Mutations in a nanobody designed against POP5

The target is POP5 from Tubulinosematidae, a protein subunit of the RNA-processing enzymes ribonuclease P and MRP. The site is a largely helical surface with an adjoining loop and strand.

Target sequence: MVRIKFRYIGIKYSFDTLTKYNINNKTFLDIITNHIKIEHGEIGVSKLTDFQITDNYPNNNIILFRVGRESKETILKILNQIKVLNGKKCDFSILGVSGAIRNVKNKILKHLKNN

Starting nanobody sequence: QVQLQESGGGLVQPGGSLRLSCAASGDLSRVYAVGWYRQAPGHQRELVAVKKVYGGTEYTESVKGRFTISRDNARKMVYLQMNSLKPEDTAVYYCNAGAFKITGNSLRPASYWGQGTQVTVSS

Numbering is sequential along each chain and follows no antibody scheme. All structures are computed, and every statement about binding rests on a prediction of interface quality, not a measurement.

The site runs from N25 to V45 along the target's helices and continues through loop residues L48 and F51 to strand residues Q52 and I53. In the starting model, the binder's CDR1 places S29 in a backbone hydrogen bond with target K37, and R30 in a salt bridge with target D30, near the like charge of K26. CDR2 lies against target K37 and I38. In CDR3, F100 rests on target T33, I36 and V45, and the loop goes on to pair with the backbone of target F51 and I53.

The first candidate changes Y to A at position 54, in CDR2, where the tyrosine lies against target K37 and I38. Predicted binding is about equivalent to that of the starting design, which is retained. The alanine still touches I38, and binder V53 takes up contact with K37, which may offset the loss of the ring.

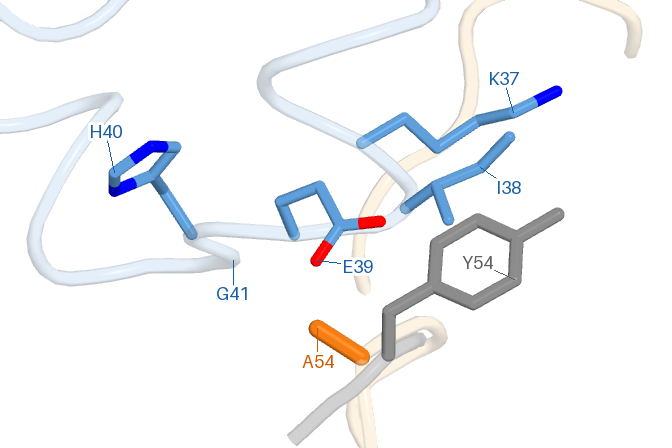
Y to A at position 54 near target K37, I38 and H40, with the old side chain gray, the new one orange and target residues blue. In every panel, a dashed line is a polar contact in that particular model; the text counts only contacts that most of the models share.

The next mutation is I to H at position 102, a CDR3 residue that rests on target L29. The predicted grip loosens, and the mutation is dropped. The complex cannot be modelled with confidence, so the new contacts are unknown. A polar ring is plausibly a poorer partner for leucine than a branched hydrocarbon.

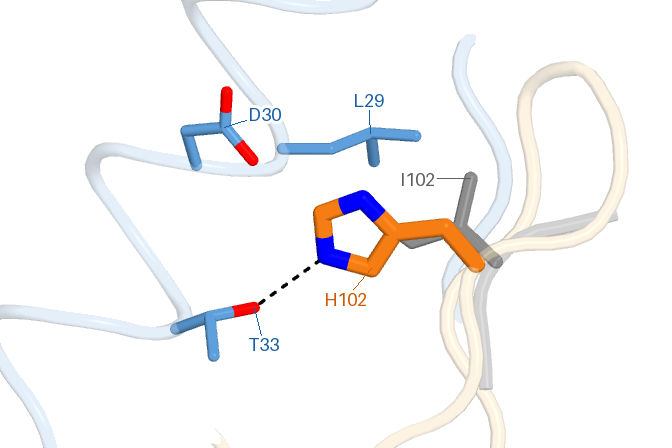
I to H at position 102, with target L29, D30 and T33.

Another candidate changes Y to L at position 54, again replacing the ring that meets target K37 and I38. This binder is expected to bind less avidly and is set aside. No reliable binding arrangement emerges. Since both tyrosine and alanine are accommodated, size alone is an unlikely cause, and the branched shape of leucine may fit poorly.

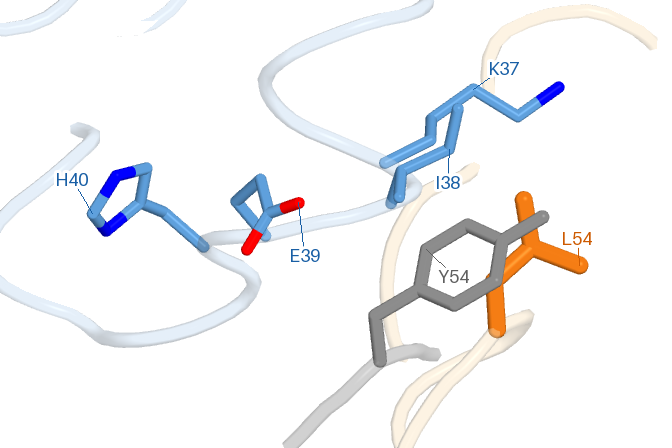
Y to L at position 54, with target K37, I38, E39 and H40.

In CDR1, V to P at position 31 replaces a valine that only grazes target K37. The candidate roughly matches the starting design in predicted binding and is not adopted. The proline makes no lasting contact, and the binder shifts. Binder Y32 leaves target V45 to hydrogen bond with the G44 backbone, while binder Y54 leaves I38 to rest on N34 and bond with its backbone. The bond from binder S29 to target K37 is lost. These exchanges apparently balance.

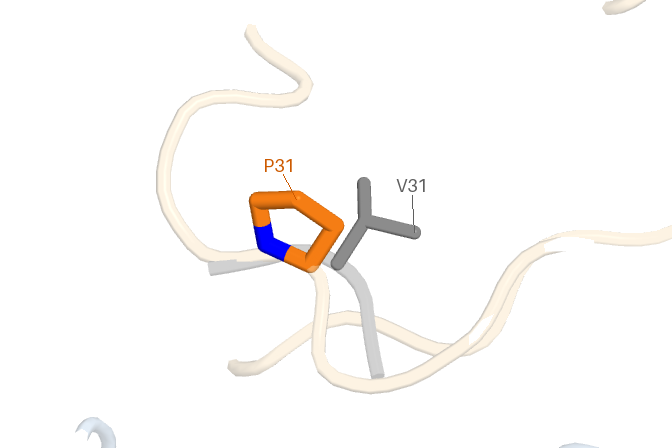
V to P at position 31, with no target residue near enough to be drawn.

In CDR3, L to A at position 107 shortens a residue that contacts target I32, T33, L48 and F51 and shares a backbone hydrogen bond with F51. Predicted binding is stronger, and this becomes the best design so far. The alanine gives up the side-chain contacts but keeps the backbone bond. The lost packing does not explain a gain, though a small residue may let the backbone settle more easily against the target.

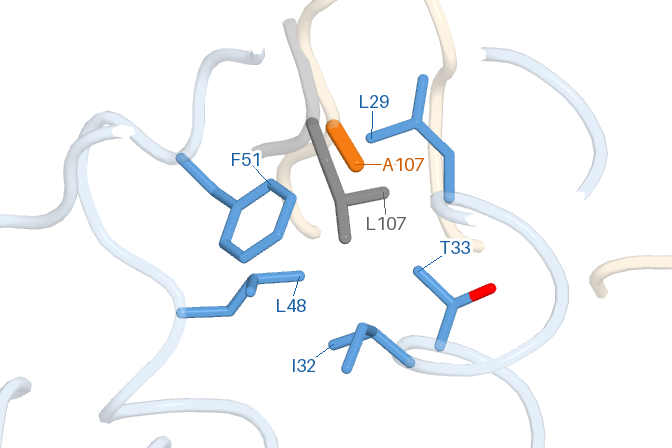
L to A at position 107, with target L29, I32, T33, L48 and F51.

With A107 in place, I to P at position 102 replaces the isoleucine resting on target L29. The modelled grip loosens sharply, so isoleucine stays. The binder has no dependable placement on the target. Proline probably both removes the nonpolar reach toward L29 and constrains the CDR3 backbone.

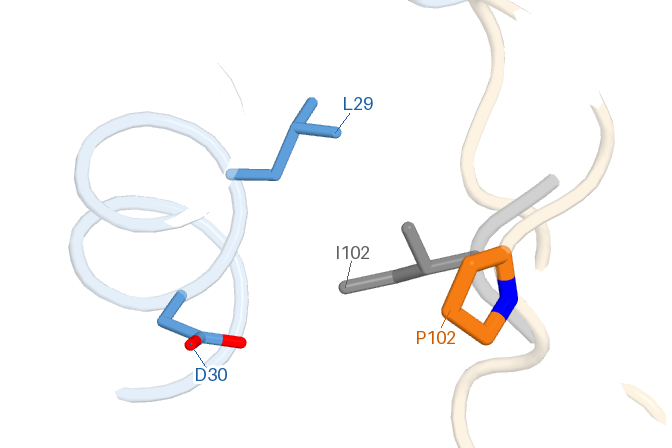
I to P at position 102, overlaid on the earlier design's pose, with target L29 and D30.

The following candidate changes Y to P at position 32, where the CDR1 tyrosine now contacts both target K37 and V45. It is predicted to bind far less avidly than the best design so far and is discarded. Its position on the target is uncertain. Proline cannot span the same surface and lacks a backbone NH, so it may also distort CDR1.

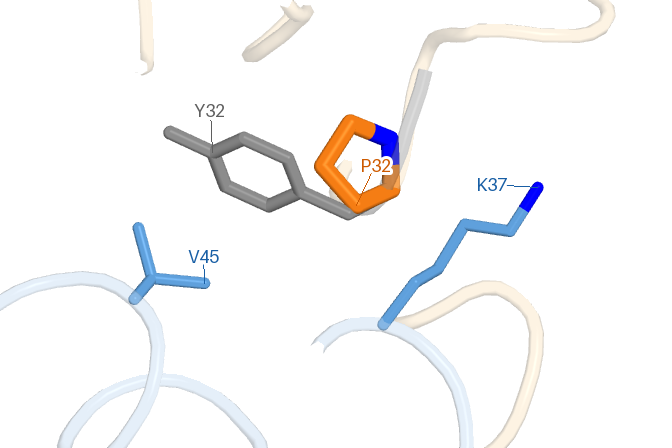
Y to P at position 32, overlaid on the earlier design's pose, with target K37 and V45.

Later in CDR3, P to G at position 109 removes a ring that sits against target V45. The candidate underperforms the best design so far in predicted binding, and proline is kept. The glycine only brushes target S46 and L48, and the binder moves. Binder Y32 and F100 both lose V45, while binder framework residues A33, Y37 and V50 meet target I43. Proline likely supplies both a nonpolar contact and the stiffness that holds its neighbors on V45.

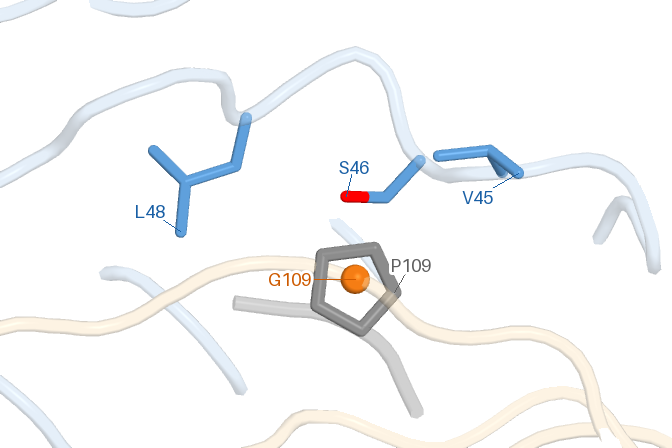
P to G at position 109, with target V45, S46 and L48.

The mutation G to D at position 104 adds an acidic side chain where CDR3 makes only glancing contact with target L29. Against the best design so far, predicted binding is stronger, and D104 is carried forward. The aspartate itself only skims target N25 and L29. However, binder I102 gains contact with target D30 and binder S106 with Q52, while binder N105 loses its hydrogen bond to N25. The benefit may be indirect, arising from a favorable loop shape.

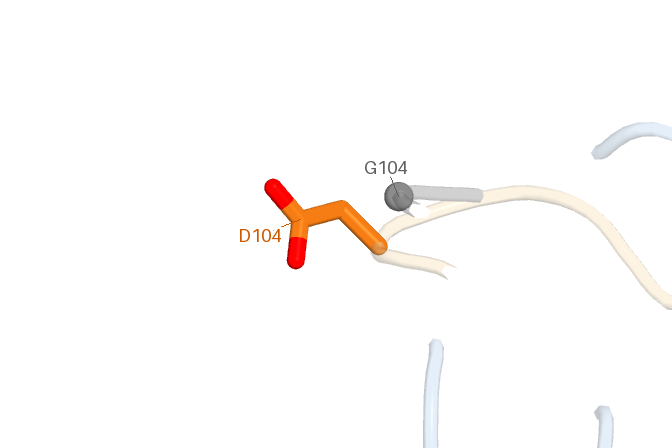
G to D at position 104, with no target residue within drawing range.

On this background, Y to F at position 32 removes only the hydroxyl from the ring lying on target K37 and V45. The computed grip loosens, and tyrosine stays. The phenylalanine holds no consistent contact. Binder N105 gains a hydrogen bond to the target I53 backbone, but binder I102 loses target D30 and binder P109 loses V45. The hydroxyl may help seat the ring, although no hydrogen bond from it is evident in the best design so far.

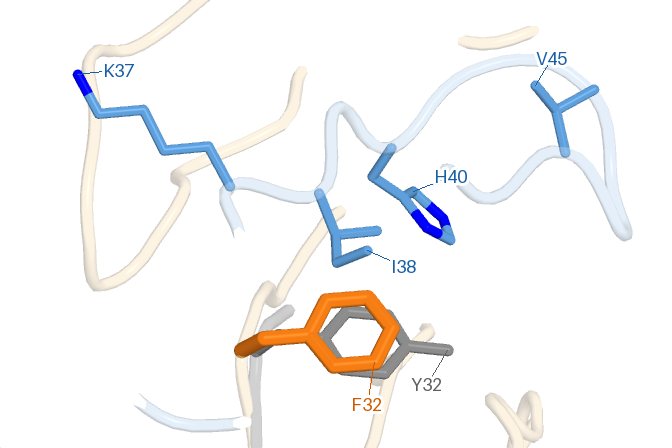
Y to F at position 32, with target K37, I38, H40 and V45.

In CDR2, K to W at position 52 replaces a lysine with no persistent target contact. The binder is expected to bind more avidly and becomes the best design so far. The tryptophan lies against target G41 and E42. Glycine leaves its backbone exposed, which probably suits a broad, flat ring. This new packing appears to outweigh any repulsion from binder E58, which now comes close to target E42.

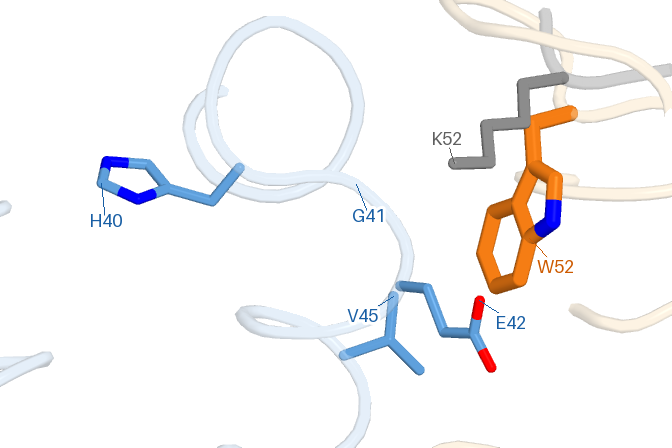
K to W at position 52, with target H40, G41, E42 and V45.

The next candidate changes A to F at position 107, where alanine contributes the backbone bond to target F51. It falls short of the best design so far in predicted binding, so alanine remains. The ring contacts target I32, T33, I36 and F51, but the backbone bond disappears. Binder F100 and P109 also lose their contact with target L48, and binder I102 loses D30. Together with the leucine result, this suggests that bulk here hinders the seating of CDR3, even on a hydrophobic patch.

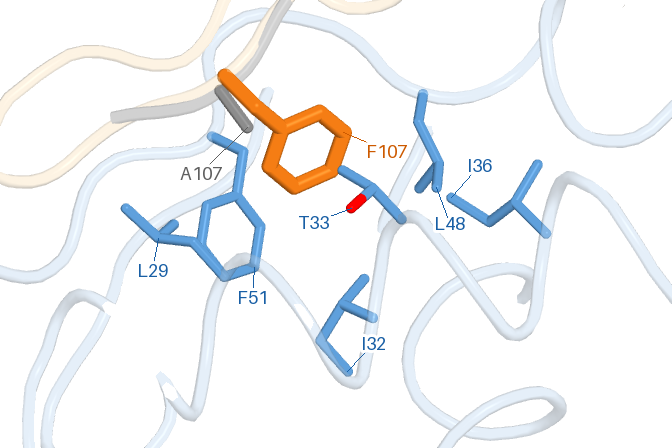
A to F at position 107, with target I32, T33, I36, L48 and F51.

The mutation I to K at position 102 puts a positive charge in place of the side chain touching target L29 and D30. Predicted binding is far weaker than for the best design so far, and isoleucine is retained. The modelling yields no trustworthy complex. Although lysine could in principle pair with D30, the histidine, proline and lysine results together suggest a need for branched, nonpolar packing on L29.

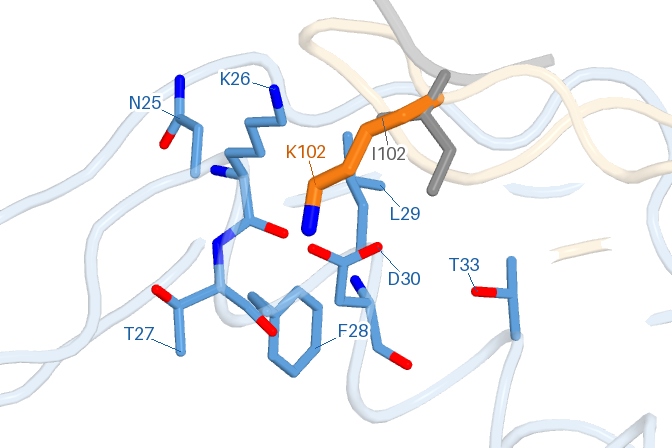
I to K at position 102, overlaid on the earlier design's pose, with target residues including K26, L29, D30 and T33.

Beside it, T to N at position 103 changes a residue that lightly touches target L29. The predicted grip neither tightens nor loosens appreciably, and threonine is kept. Asparagine makes the same marginal contact, so either small polar residue seems to serve.

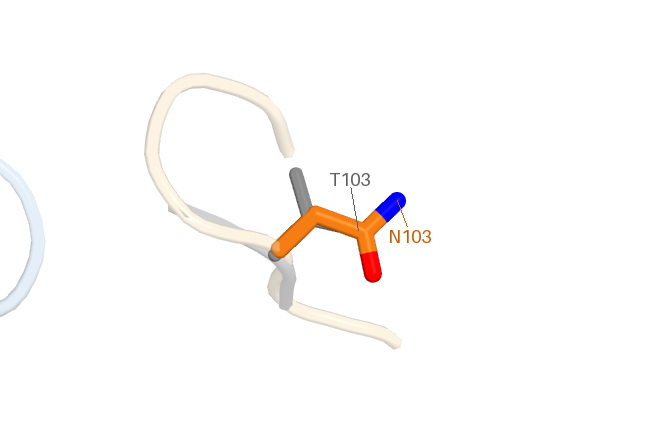
T to N at position 103, with no target residue close enough to appear.

Further along CDR3, N to L at position 105 replaces a residue that rests on target I53 and pairs with its backbone. The binder is expected to bind much as before, and the mutation is not taken up. Leucine preserves both interactions, suggesting that the backbone pairing matters more than side-chain polarity.

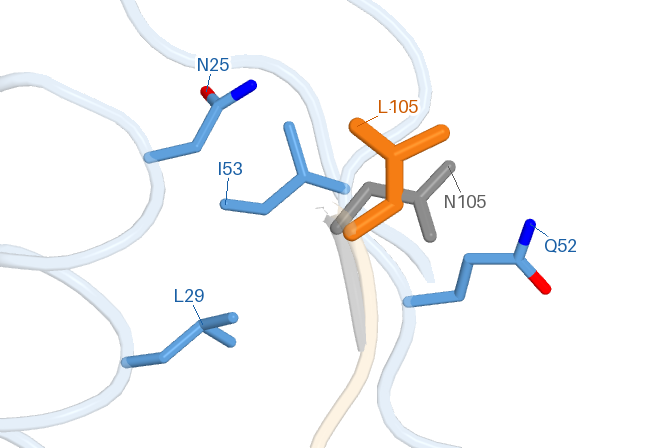
N to L at position 105, with target N25, L29, Q52 and I53.

The mutation Y to A at position 54 returns, now in a binder carrying W52, D104 and A107, with the tyrosine still against target K37 and I38. The candidate outperforms the best design so far in predicted binding and replaces it. Alanine keeps the I38 contact and forms a backbone hydrogen bond with K37. Binder V53 and F100 gain contact with target K37, and binder W52 reaches V45. Removing the ring seems to let CDR2 draw closer. The same mutation was neutral earlier, so its value appears to depend on the intervening changes; neighboring W52 is a plausible partner, but no candidate isolates this.

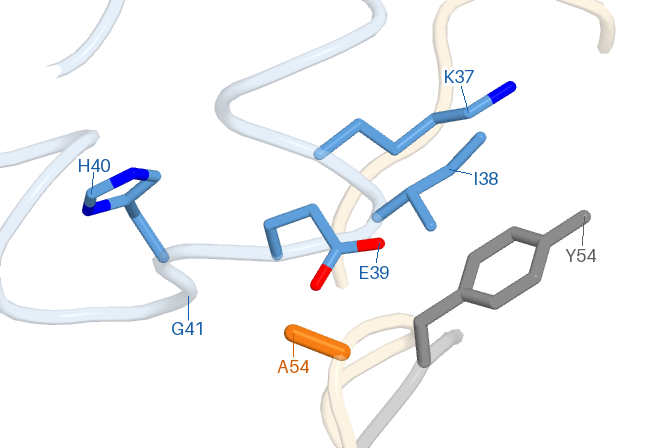
Y to A at position 54 in the later background, with target K37, I38, H40 and G41.

In CDR1, Y to H at position 32 puts a smaller, more polar ring in place of the tyrosine on target K37 and V45. Predicted binding is weaker than for the best design so far, and tyrosine is retained. Histidine touches the same residues, so the contacts do not explain the decline. Tyrosine's particular combination of ring size and hydroxyl may simply fit best.

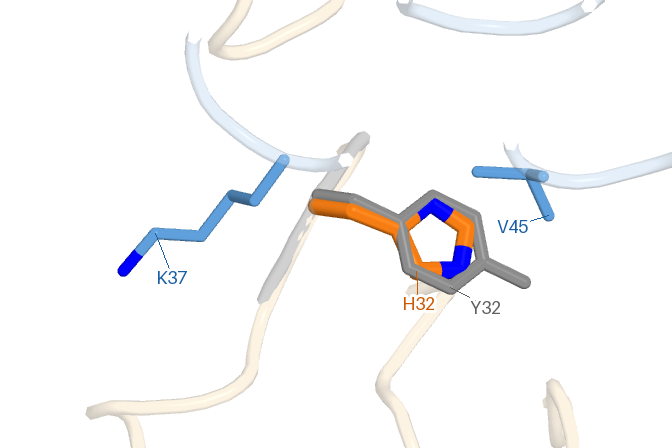
Y to H at position 32, with target K37 and V45.

The best design overall carries K to W at position 52, Y to A at position 54, G to D at position 104 and L to A at position 107. Its predicted binding is far better than that of the starting design, and its interface is modelled with confidence.

Final sequence: QVQLQESGGGLVQPGGSLRLSCAASGDLSRVYAVGWYRQAPGHQRELVAVKWVAGGTEYTESVKGRFTISRDNARKMVYLQMNSLKPEDTAVYYCNAGAFKITDNSARPASYWGQGTQVTVSS

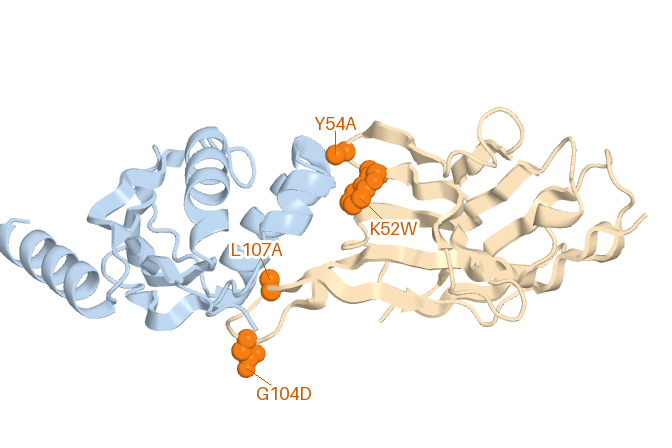
The whole final complex, with the target pale blue, the binder pale orange and the side chains that differ from the start as orange spheres.

For this target, the predictions favor a binder that covers target K37 and V45 with rings, rests a branched nonpolar residue on L29, and brings its backbone close enough to pair with K37, F51 and I53. On the binder, this means tyrosine at 32, proline at 109 and isoleucine at 102, with tryptophan at 52 extending over target G41 and E42. Binder F100 contacts much of the site, and S29 and R30 supply polar contacts, but none of these is tested by mutation. Alanine is favored at 107 and, alongside the other retained mutations, at 54. Aspartate is preferred to glycine at 104, while 31, 103 and 105 tolerate the substitutions tried.

The predictions disfavor histidine, proline or lysine at 102, proline, phenylalanine or histidine at 32, glycine at 109, leucine at 54 and large side chains at 107. Added bulk appears useful where it covers free target surface, and costly where it may hold the two backbones apart.